The target is the zebrafish (Danio rerio) E3 ubiquitin-protein ligase MYLIP-A, and the starting design is a 123-residue nanobody. All structures and binding effects described here come from computation, and none has been measured at the bench.

Target sequence: MLCHVTRPDAVVMEIEVDAKANGEDCLNKVCRKLGIIEVDYFGLQFSGSKGENLWLNLRNRISQQMDNLTPCRLRLRVKFFVEPHLILQEQTRHLFFMHVKEDLHRGHLRMCSEQAQELSALLAQAEFGDYNQNTAKYWYTELCGSEPNQTTINSIIAKHKALEGLSQASVEYQALQLVSSLEHYGVEWHWARDAEAQRLAIGVGPEGIAICRDDFSLVNRISYPIIQIATQSGKSVYLTVTKESSDSVVLLFKLISNRAASGLYRAITETHAFYRCDT

Starting nanobody: EVKLVESGGGLVQPGGSLRLSCAASGFTFSLNTMSWYRQTPGKQRDLVADIDFGGSTKYADSVKGRFTISRDNTKNTVYLQMNSLKPEDTAVYYCTTDRRIYNFQNHTETYYWGQGTQVTVSS

The predicted pose of the binder on its target:
């Protein structure tokens, strides 16, 4: 079967796998073609019939998970983020950087104006090289998605000039260091509703779960050590957590589909396993 | 205690029909997706059909038009009507539900499967 695998930089790879291939078989082929040995940070995503953004289960057959196989349309994404200094390969850091760049472009990264201007300068140096007064305005407009005001442009120019002579690999690393300091680095977001049907944004991250309103204002934060069990049943995910009083409470999240509920359940359990296997 | 008990398997000639049943207990049957899987020796279990709590169905390409999944929420039972059976349909058929539990202390996961029922299509 033929898979169209879109990289974080929007480049499409054509990957041929056996008709009975597991998700792992496809991911390994993608990583081999990219020269990546640090496969464990990555996964493959696809879209569900109700618009869900779903991770391909690596242990299961691709043909059993997807609605359309001609071609099988997948996205290569970073699944588990780590501190940049833990990444061994420059190519792996480059893919992390491309993922972060896409998130910035889509407005998914929250940072103060100073951090956003610093990141914009790093992106400009990585993609276009040293500051060039003849073309810089077009670069910053492209990076930001709209023309920034003159005060913002001037700040970016100053920061970009300070990066003169730095290699693409060096500024990509600095960009990752900056982004890794942000509050929601490595957090995967899921839409849900509580027992009263109120919309929630559920952030699954390295240290636990953030429960937010639909404007991303924090309602509660749950670290993995206080979670006893996760249960998925139908469109629902339940977390049994230990309160400060040592009582247990059950939290309910309802999602738009069984696949979305499975996605949240898997995000929680797999993130816990990835970051806490020795604690 | 969650229990899933399959029945209705057997030996049938090519082109024949069988109806499998799966009786469920120990959970809220009407709120869960029920599924049929099948397994041949030395291979992993393959999805055959799903039916969600709202009655929406999904089938493997190899069985579309020949198999029909249905449910009776008053009897807590899911059915698989298998028509136009082929030798390649020979397998152990398992019932399952989308209810599962992960324990954070010991990293174990519990899934719920029936014991399976053998279907043999003899040419």
């Amino acid at each position: 079967m033929l898979c169209h695998v879109t990289r974080p930089d929007a480049v499409v790879m054509e990957i041929e796998v056996d008709a009975k291939a597991n998700g792992e078989d496809c991911l390994n082929k993608v990583c081999r073609k990219l020269g990546i040995i640090e496969v464990d940070y990555f996964g493959l995503q696809f879209s569900g019939s109700k618009g869900e953004n779903l991770w391909l289960n690596l242990r299961n057959r691709i043909s059993q998970q997807m609605d359309n196989l001609t071609p099988c349309r997948l996205r290569l994404r970073v699944k588990f983020f780590v501190e940049p200094h833990l990444i061994l390969q420059e190519q792996t850091r480059h893919l992390f950087f491309m993922h972060v760049k896409e998130d910035l472009h889509r407005g998914h990264l929250r940072m103060c104006s100073e951090q956003a201007q610093e990141l914009s300068a790093l992106l400009a140096q990585a993609e276009f090289g040293d500051y060039n007064q003849n073309t810089a305005k077009y670069w910053y407009t492209e990076l930001c998605g709209s023309e920034p005001n003159q005060t913002t442009i001037n700040s970016i120019i100053a920061k970009h000039k300070a990066l003169e002579g730095l290699s693409q690999a060096s500024v990509e690393y600095q960009a990752l260091q900056l982004v890794s300091s942000l509050e929601h680095y490595g957090v995967e977001w899921h839409w849900a509703r509580d027992a009263e049907a109120q919309r929630l944004a559920i952030g699954v991250g390295p240290e636990g779960i953030a429960i937010c309103r639909d404007d991303f204002s924090l309602v509660n934060r749950i670290s993995y050590p206080i979670i006893q069990i996760a249960t998925q049943s139908g469109k629902s995910v339940y977390l049994t957590v230990t309160k400060e009083s040592s009582d247990s409470v059950v939290l309910l999240f309802k999602l738009i589909s069984n696949r979305a509920a499975s996605g949240l359940y898997r995000a929680i359990t797999e993130t816990h396993a990835f970051y806490r296997c020795d604690t | 205690e969650v229990k899933l008990v399959e029945s209705g398997g057997g030996l049938v000639q090519p082109g024949g029909s069988l109806r499998l049943s799966c009786a469920a207990s120990g959970f809220t049957f009407s709120l869960n997706t029920m599924s049929w899987y099948r397994q041949t020796p030395g291979k992993q279990r393959d999805l055959v059909a799903d039916i969600d709590f709202g009655g929406s169905t999904k089938y493997a390409d190899s069985v579309k038009g020949r198999f029909t999944i249905s449910r009776d929420n008053t009897k807590n039972t899911v059915y698989l009507q298998m028509n136009s059976l082929k030798p390649e349909d020979t397998a152990v058929y398992y019932c399952t539900t989308d209810r599962r539990i992960y324990n954070f202390q010991n990293h174990t996961e519990t899934y719920y499967w029936g014991q399976g029922t053998q279907v043999t299509v003899s040419s």

Residues are numbered sequentially along each chain, not by an antibody scheme. The nanobody's CDR3 runs along a target strand, with binder R100, Y102 and F104 pairing backbone to backbone with target Q232, A230 and Q228, respectively. Their side chains reach a neighbouring target helix that carries Y265 and H272. Nearby, binder N32 in CDR1 hydrogen-bonds to target S233.

Each mutant is compared with its parent, the best design up to that point.

## Mutant 1: K58A/I101L

K58A in the framework and I101L in CDR3 leave predicted affinity about level. Binder position 58 has no lasting target contact as either lysine or alanine. Binder I101 rests against target I229 and T231, whereas leucine, branched differently, keeps only I229. Elsewhere, binder H107 gains a hydrogen bond to target R276 while binder Y102 loses its bond to target H272, so gains and losses may cancel. The starting design remains the parent.

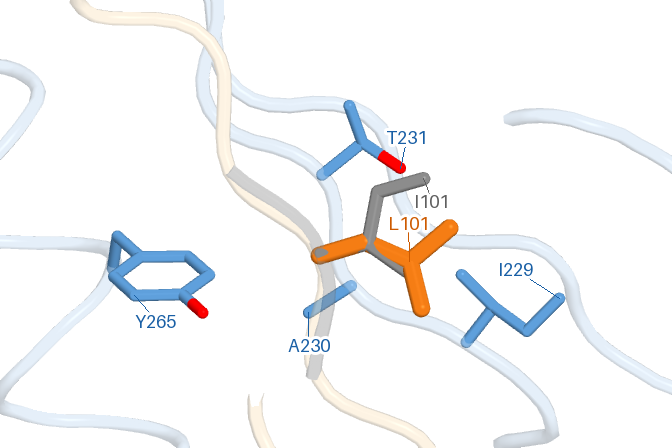
I101L is shown with the old side chain in gray, the new one in orange, and target I229, A230, T231 and Y265 in blue. In every panel, a dashed line is a polar contact in that particular model; the text goes by what most predictions agree on, which may be fewer bonds.

## Mutant 2: F53N/D98L

F53N in CDR2 with D98L in CDR3 is expected to reduce affinity. In the parent, binder F53 lies against target K235, and binder D98 hydrogen-bonds to target N258, which a leucine side chain cannot do. The mutant has no reliable placement on the target, so its contacts are unknown and neither mutation can be singled out. Both are dropped.

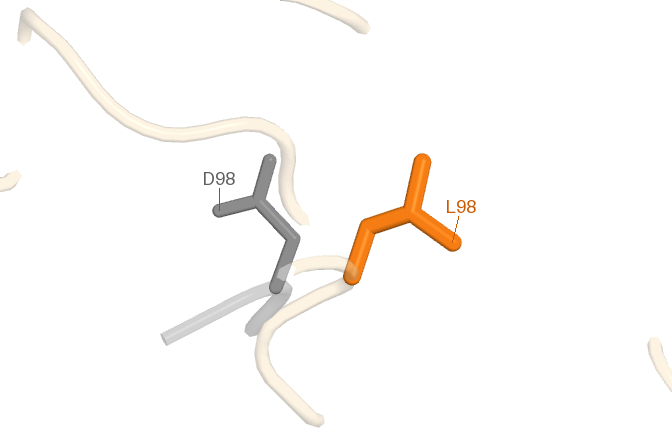
D98L is shown with the old binder laid onto the new pose, and no target residue is near enough to draw.

## Mutant 3: F53S/R99Y/H107R

With F53S in CDR2 and R99Y/H107R in CDR3, predicted affinity increases greatly. Serine gives up the contact with target K235. Binder position 99 moves from target S233 to T231, where an aromatic ring may cover the strand well. Binder H107 only grazes the end of the target helix, but the longer arginine hydrogen-bonds to the H272 backbone and lies against H272 and R276, despite sharing R276's charge. The CDR3 contacts plausibly account for the gain, although no mutation is tested alone. This mutant becomes the parent.

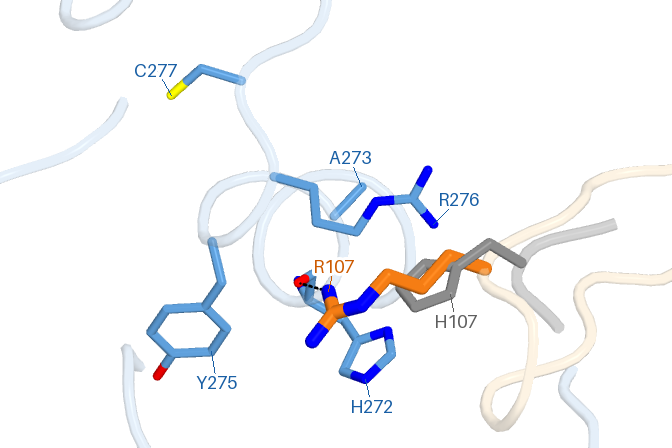
H107R is shown beside target H272, A273, Y275, R276 and C277.

## Mutant 4: S53K/Y99R/R107H

S53K/Y99R/R107H is predicted to destabilize the complex severely. It restores the starting residues at binder positions 99 and 107, removing the tyrosine on target T231 and the arginine on target H272. It also puts a lysine where F53 once met target K235, which might cause repulsion. No dependable pose emerges, so these explanations remain inferences. The parent stays.

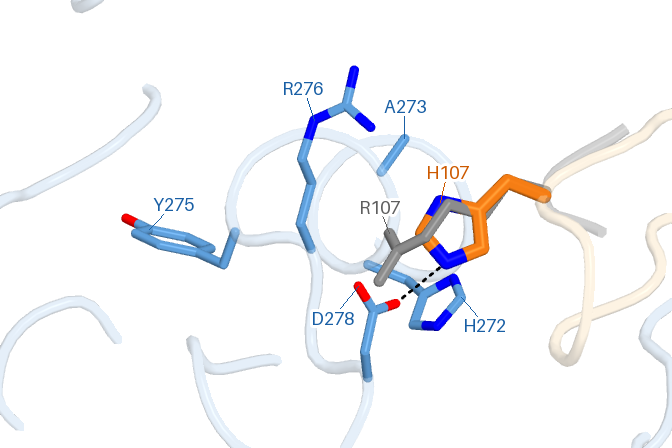
R107H is shown near target H272, A273, Y275, R276 and D278.

## Mutant 5: R100H

R100H in CDR3 makes little difference to predicted affinity. The binder's backbone hydrogen bond shifts from target Q232 to T231, and histidine still leans on target Y265. Keeping hold of both strand and helix may be enough, even though outlying contacts lapse, including the salt bridge from binder D46 to target R61. R100 is retained.

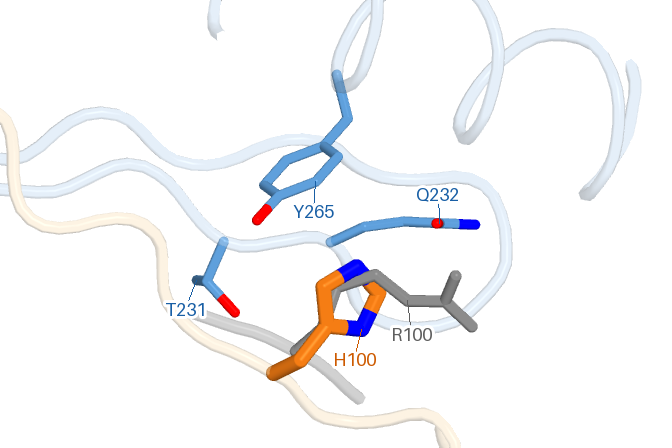
R100H is shown with target T231, Q232 and Y265.

## Mutant 6: N103R

Predicted affinity is essentially unchanged by N103R in CDR3. Asparagine only brushes target Q228, and arginine merely extends that light touch to I229. Binder K58 picks up contacts with target S63 and Q64, with no evident net benefit. The mutation is not kept.

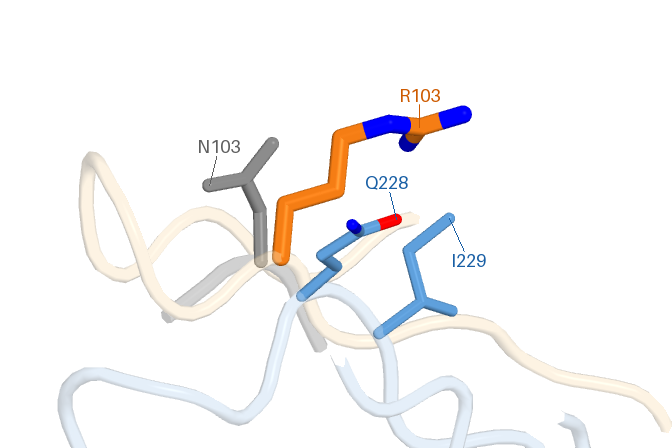
N103R is shown next to target Q228 and I229.

## Mutant 7: L31Y

L31Y in CDR1 is expected to be roughly neutral for affinity. Leucine skims target S233 and G234. Tyrosine also approaches target K235 and N258 but settles against none of them, so the extra bulk seems to add little. A salt bridge appears between binder K58 and target D67, while binder N32 loses its bond to the target G234 backbone. L31 stays.

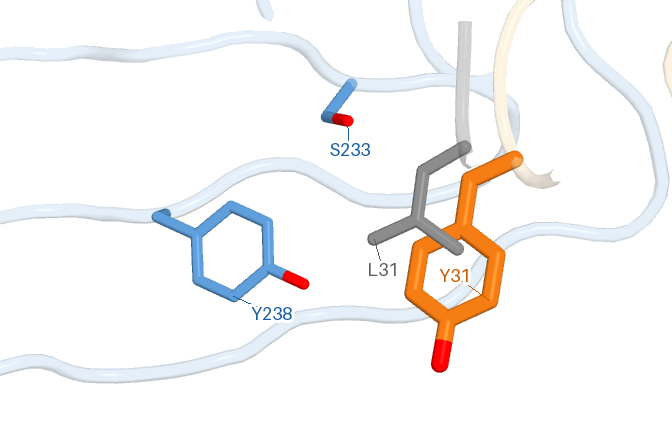
L31Y is shown with target S233 and Y238.

## Mutant 8: N103T

N103T is predicted to stabilize the complex. The contacts do not readily explain this, since threonine touches target Q228 as lightly as asparagine does. Binder R100 gains a backbone hydrogen bond to target T231, while binder N32 and T33 lose contacts. One possibility is that threonine, which is β-branched unlike asparagine or arginine, favors the extended backbone that binder Y102 and F104 need for strand pairing. T103 joins the parent.

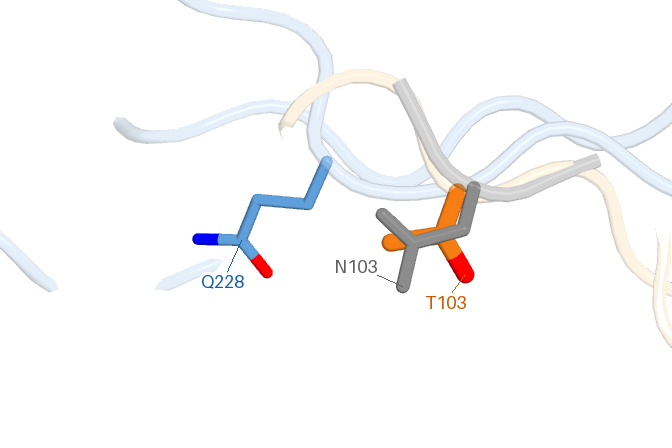
N103T is shown beside target Q228.

## Mutant 9: N32R

Predicted affinity decreases with N32R in CDR1. Asparagine hydrogen-bonds to target S233, whereas arginine bonds to the Q232 backbone. Binder L31 loses its backbone bond to target G234, and binder I101 and F104 come away from target I229 and Q228, respectively. Accommodating the long side chain may disturb how CDR3 sits on the strand. The mutation is dropped.

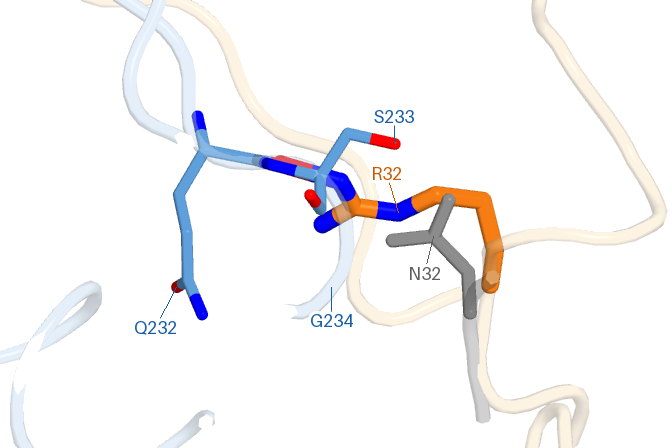
N32R is shown with target Q232, S233 and G234.

## Mutant 10: N32H

N32H, at the same position, is expected to enhance affinity. Histidine keeps the hydrogen bond to target S233 and also presses against that residue, suggesting that a compact polar ring fits here. The backbone bond from binder L31 to target G234 disappears again, so that loss alone is unlikely to explain the N32R result. H32 is carried forward.

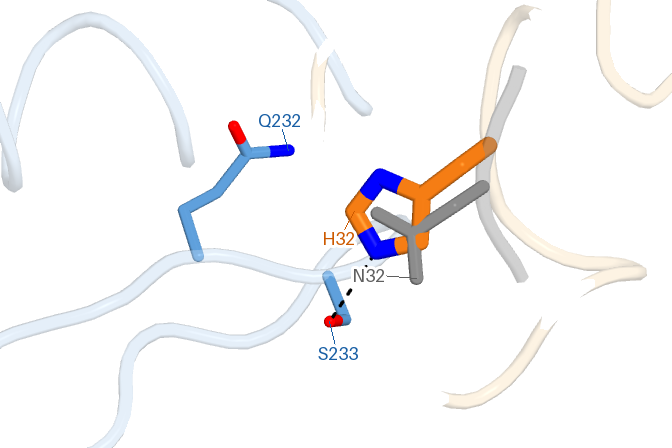
N32H is shown next to target Q232 and S233.

## Mutant 11: R100W

R100W in CDR3 is predicted to destabilize the complex. The backbone bond to target T231 survives, but tryptophan gives up arginine's hydrogen bond to target Q232 and moves from Y265 onto R266. Removing a positive charge near R266 apparently does not compensate. Histidine at this position keeps the Y265 contact and is tolerated, so losing that packing is a plausible cause. The parent is unchanged.

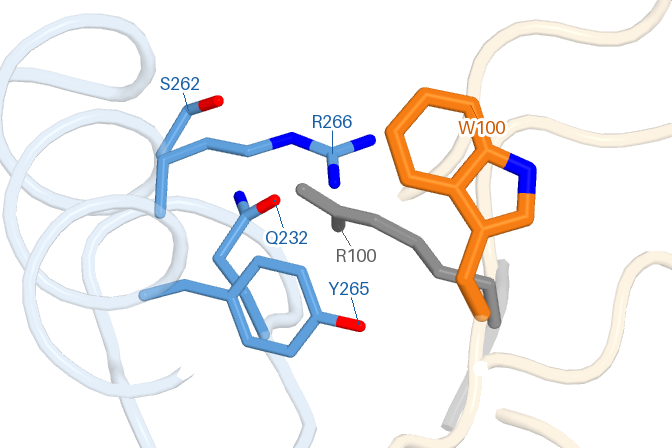
R100W is shown among target Q232, S262, Y265 and R266.

## Mutant 12: Y102H

With Y102H in CDR3, predicted affinity holds about steady. Histidine preserves the backbone pairing with target A230 and the packing against Y265 and T269, but loses tyrosine's contacts with target H272. A smaller ring appears sufficient, perhaps helped by binder R107 settling against target A273. Y102 remains in the parent.

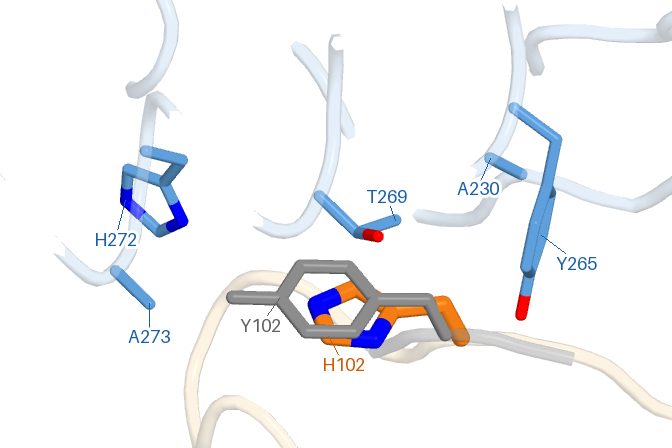
Y102H is shown with target A230, Y265, T269, H272 and A273.

## Mutant 13: L31T

L31T in CDR1 is expected to reduce affinity. In this parent, leucine sits against target S233 and G234, and threonine trades that packing for a hydrogen bond to S233. Given that tyrosine is tolerated in an earlier parent, the position may need some bulk more than it needs a polar group. Leucine is retained.

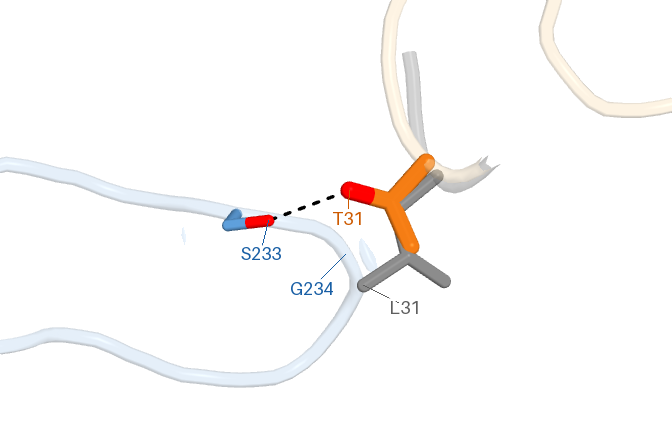
L31T is shown beside target S233 and G234.

## Mutant 14: Y99E

Predicted affinity decreases sharply with Y99E in CDR3. Glutamate leaves target T231 and instead hydrogen-bonds to and lies against S233, while binder L31 and H32 lose their hold on that serine. CDR1 makes new contacts, binder T28 with target T240 and V250 and binder L31 with target Y238. The carboxylate seems to displace CDR1 from S233 without replacing the ring's packing. The mutation is dropped.

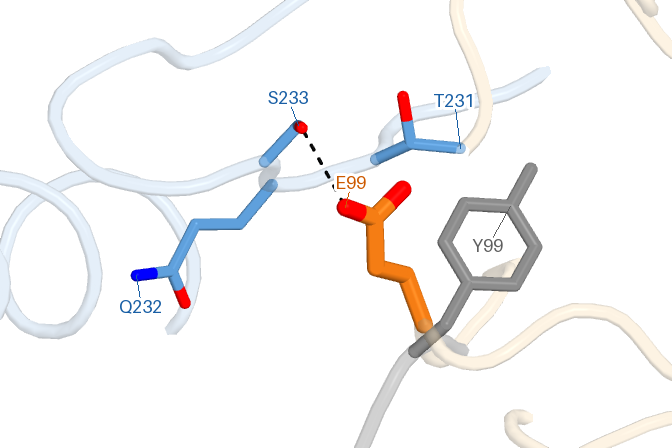
Y99E is shown with target T231, Q232 and S233.

## The final design

The best design is mutant 10, which carries N32H/F53S/R99Y/N103T/H107R. Its predicted affinity is far higher than the starting design's, and its interface is modelled with confidence.

Final nanobody: EVKLVESGGGLVQPGGSLRLSCAASGFTFSLHTMSWYRQTPGKQRDLVADIDSGGSTKYADSVKGRFTISRDNTKNTVYLQMNSLKPEDTAVYYCTTDYRIYTFQNRTETYYWGQGTQVTVSS

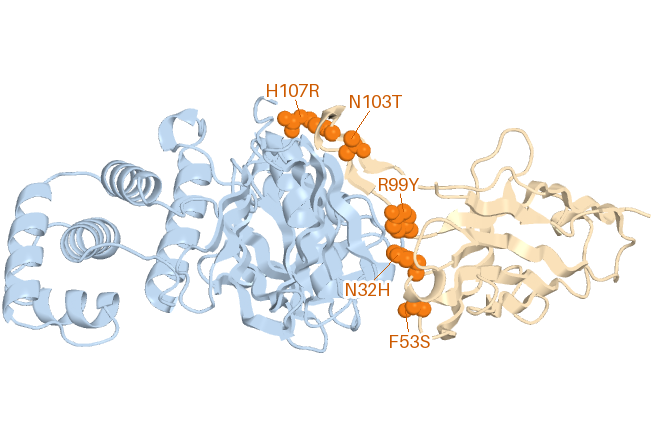
The final complex is shown with the target in pale blue, the binder in pale orange, and side chains that differ from the start as orange spheres.

## What the predictions favor

The predictions favor an extended CDR3 that pairs with the target's Q228–S233 strand and covers the adjacent helix. Binder F104, never varied here, nestles among target Y224, I227–A230, I268 and H272. Binder position 102 accepts a tyrosine or histidine ring against target Y265 and T269, and position 100 accepts arginine or histidine on Y265. Threonine is preferred at binder position 103, possibly for backbone shape.

On the flanks, the favored binder has tyrosine at 99 on target T231 and arginine at 107 reaching the target H272 backbone, although their gain is seen only together with F53S. Binder E109 and Y111, also unvaried, supply polar partners for target R266. In CDR1, histidine at 32 and a sizeable side chain such as leucine at 31 suit target S233.

The predictions argue against glutamate at binder position 99 in particular, and also against arginine at 32, tryptophan at 100 and threonine at 31. The combinations F53N/D98L and S53K/Y99R/R107H are likewise best avoided.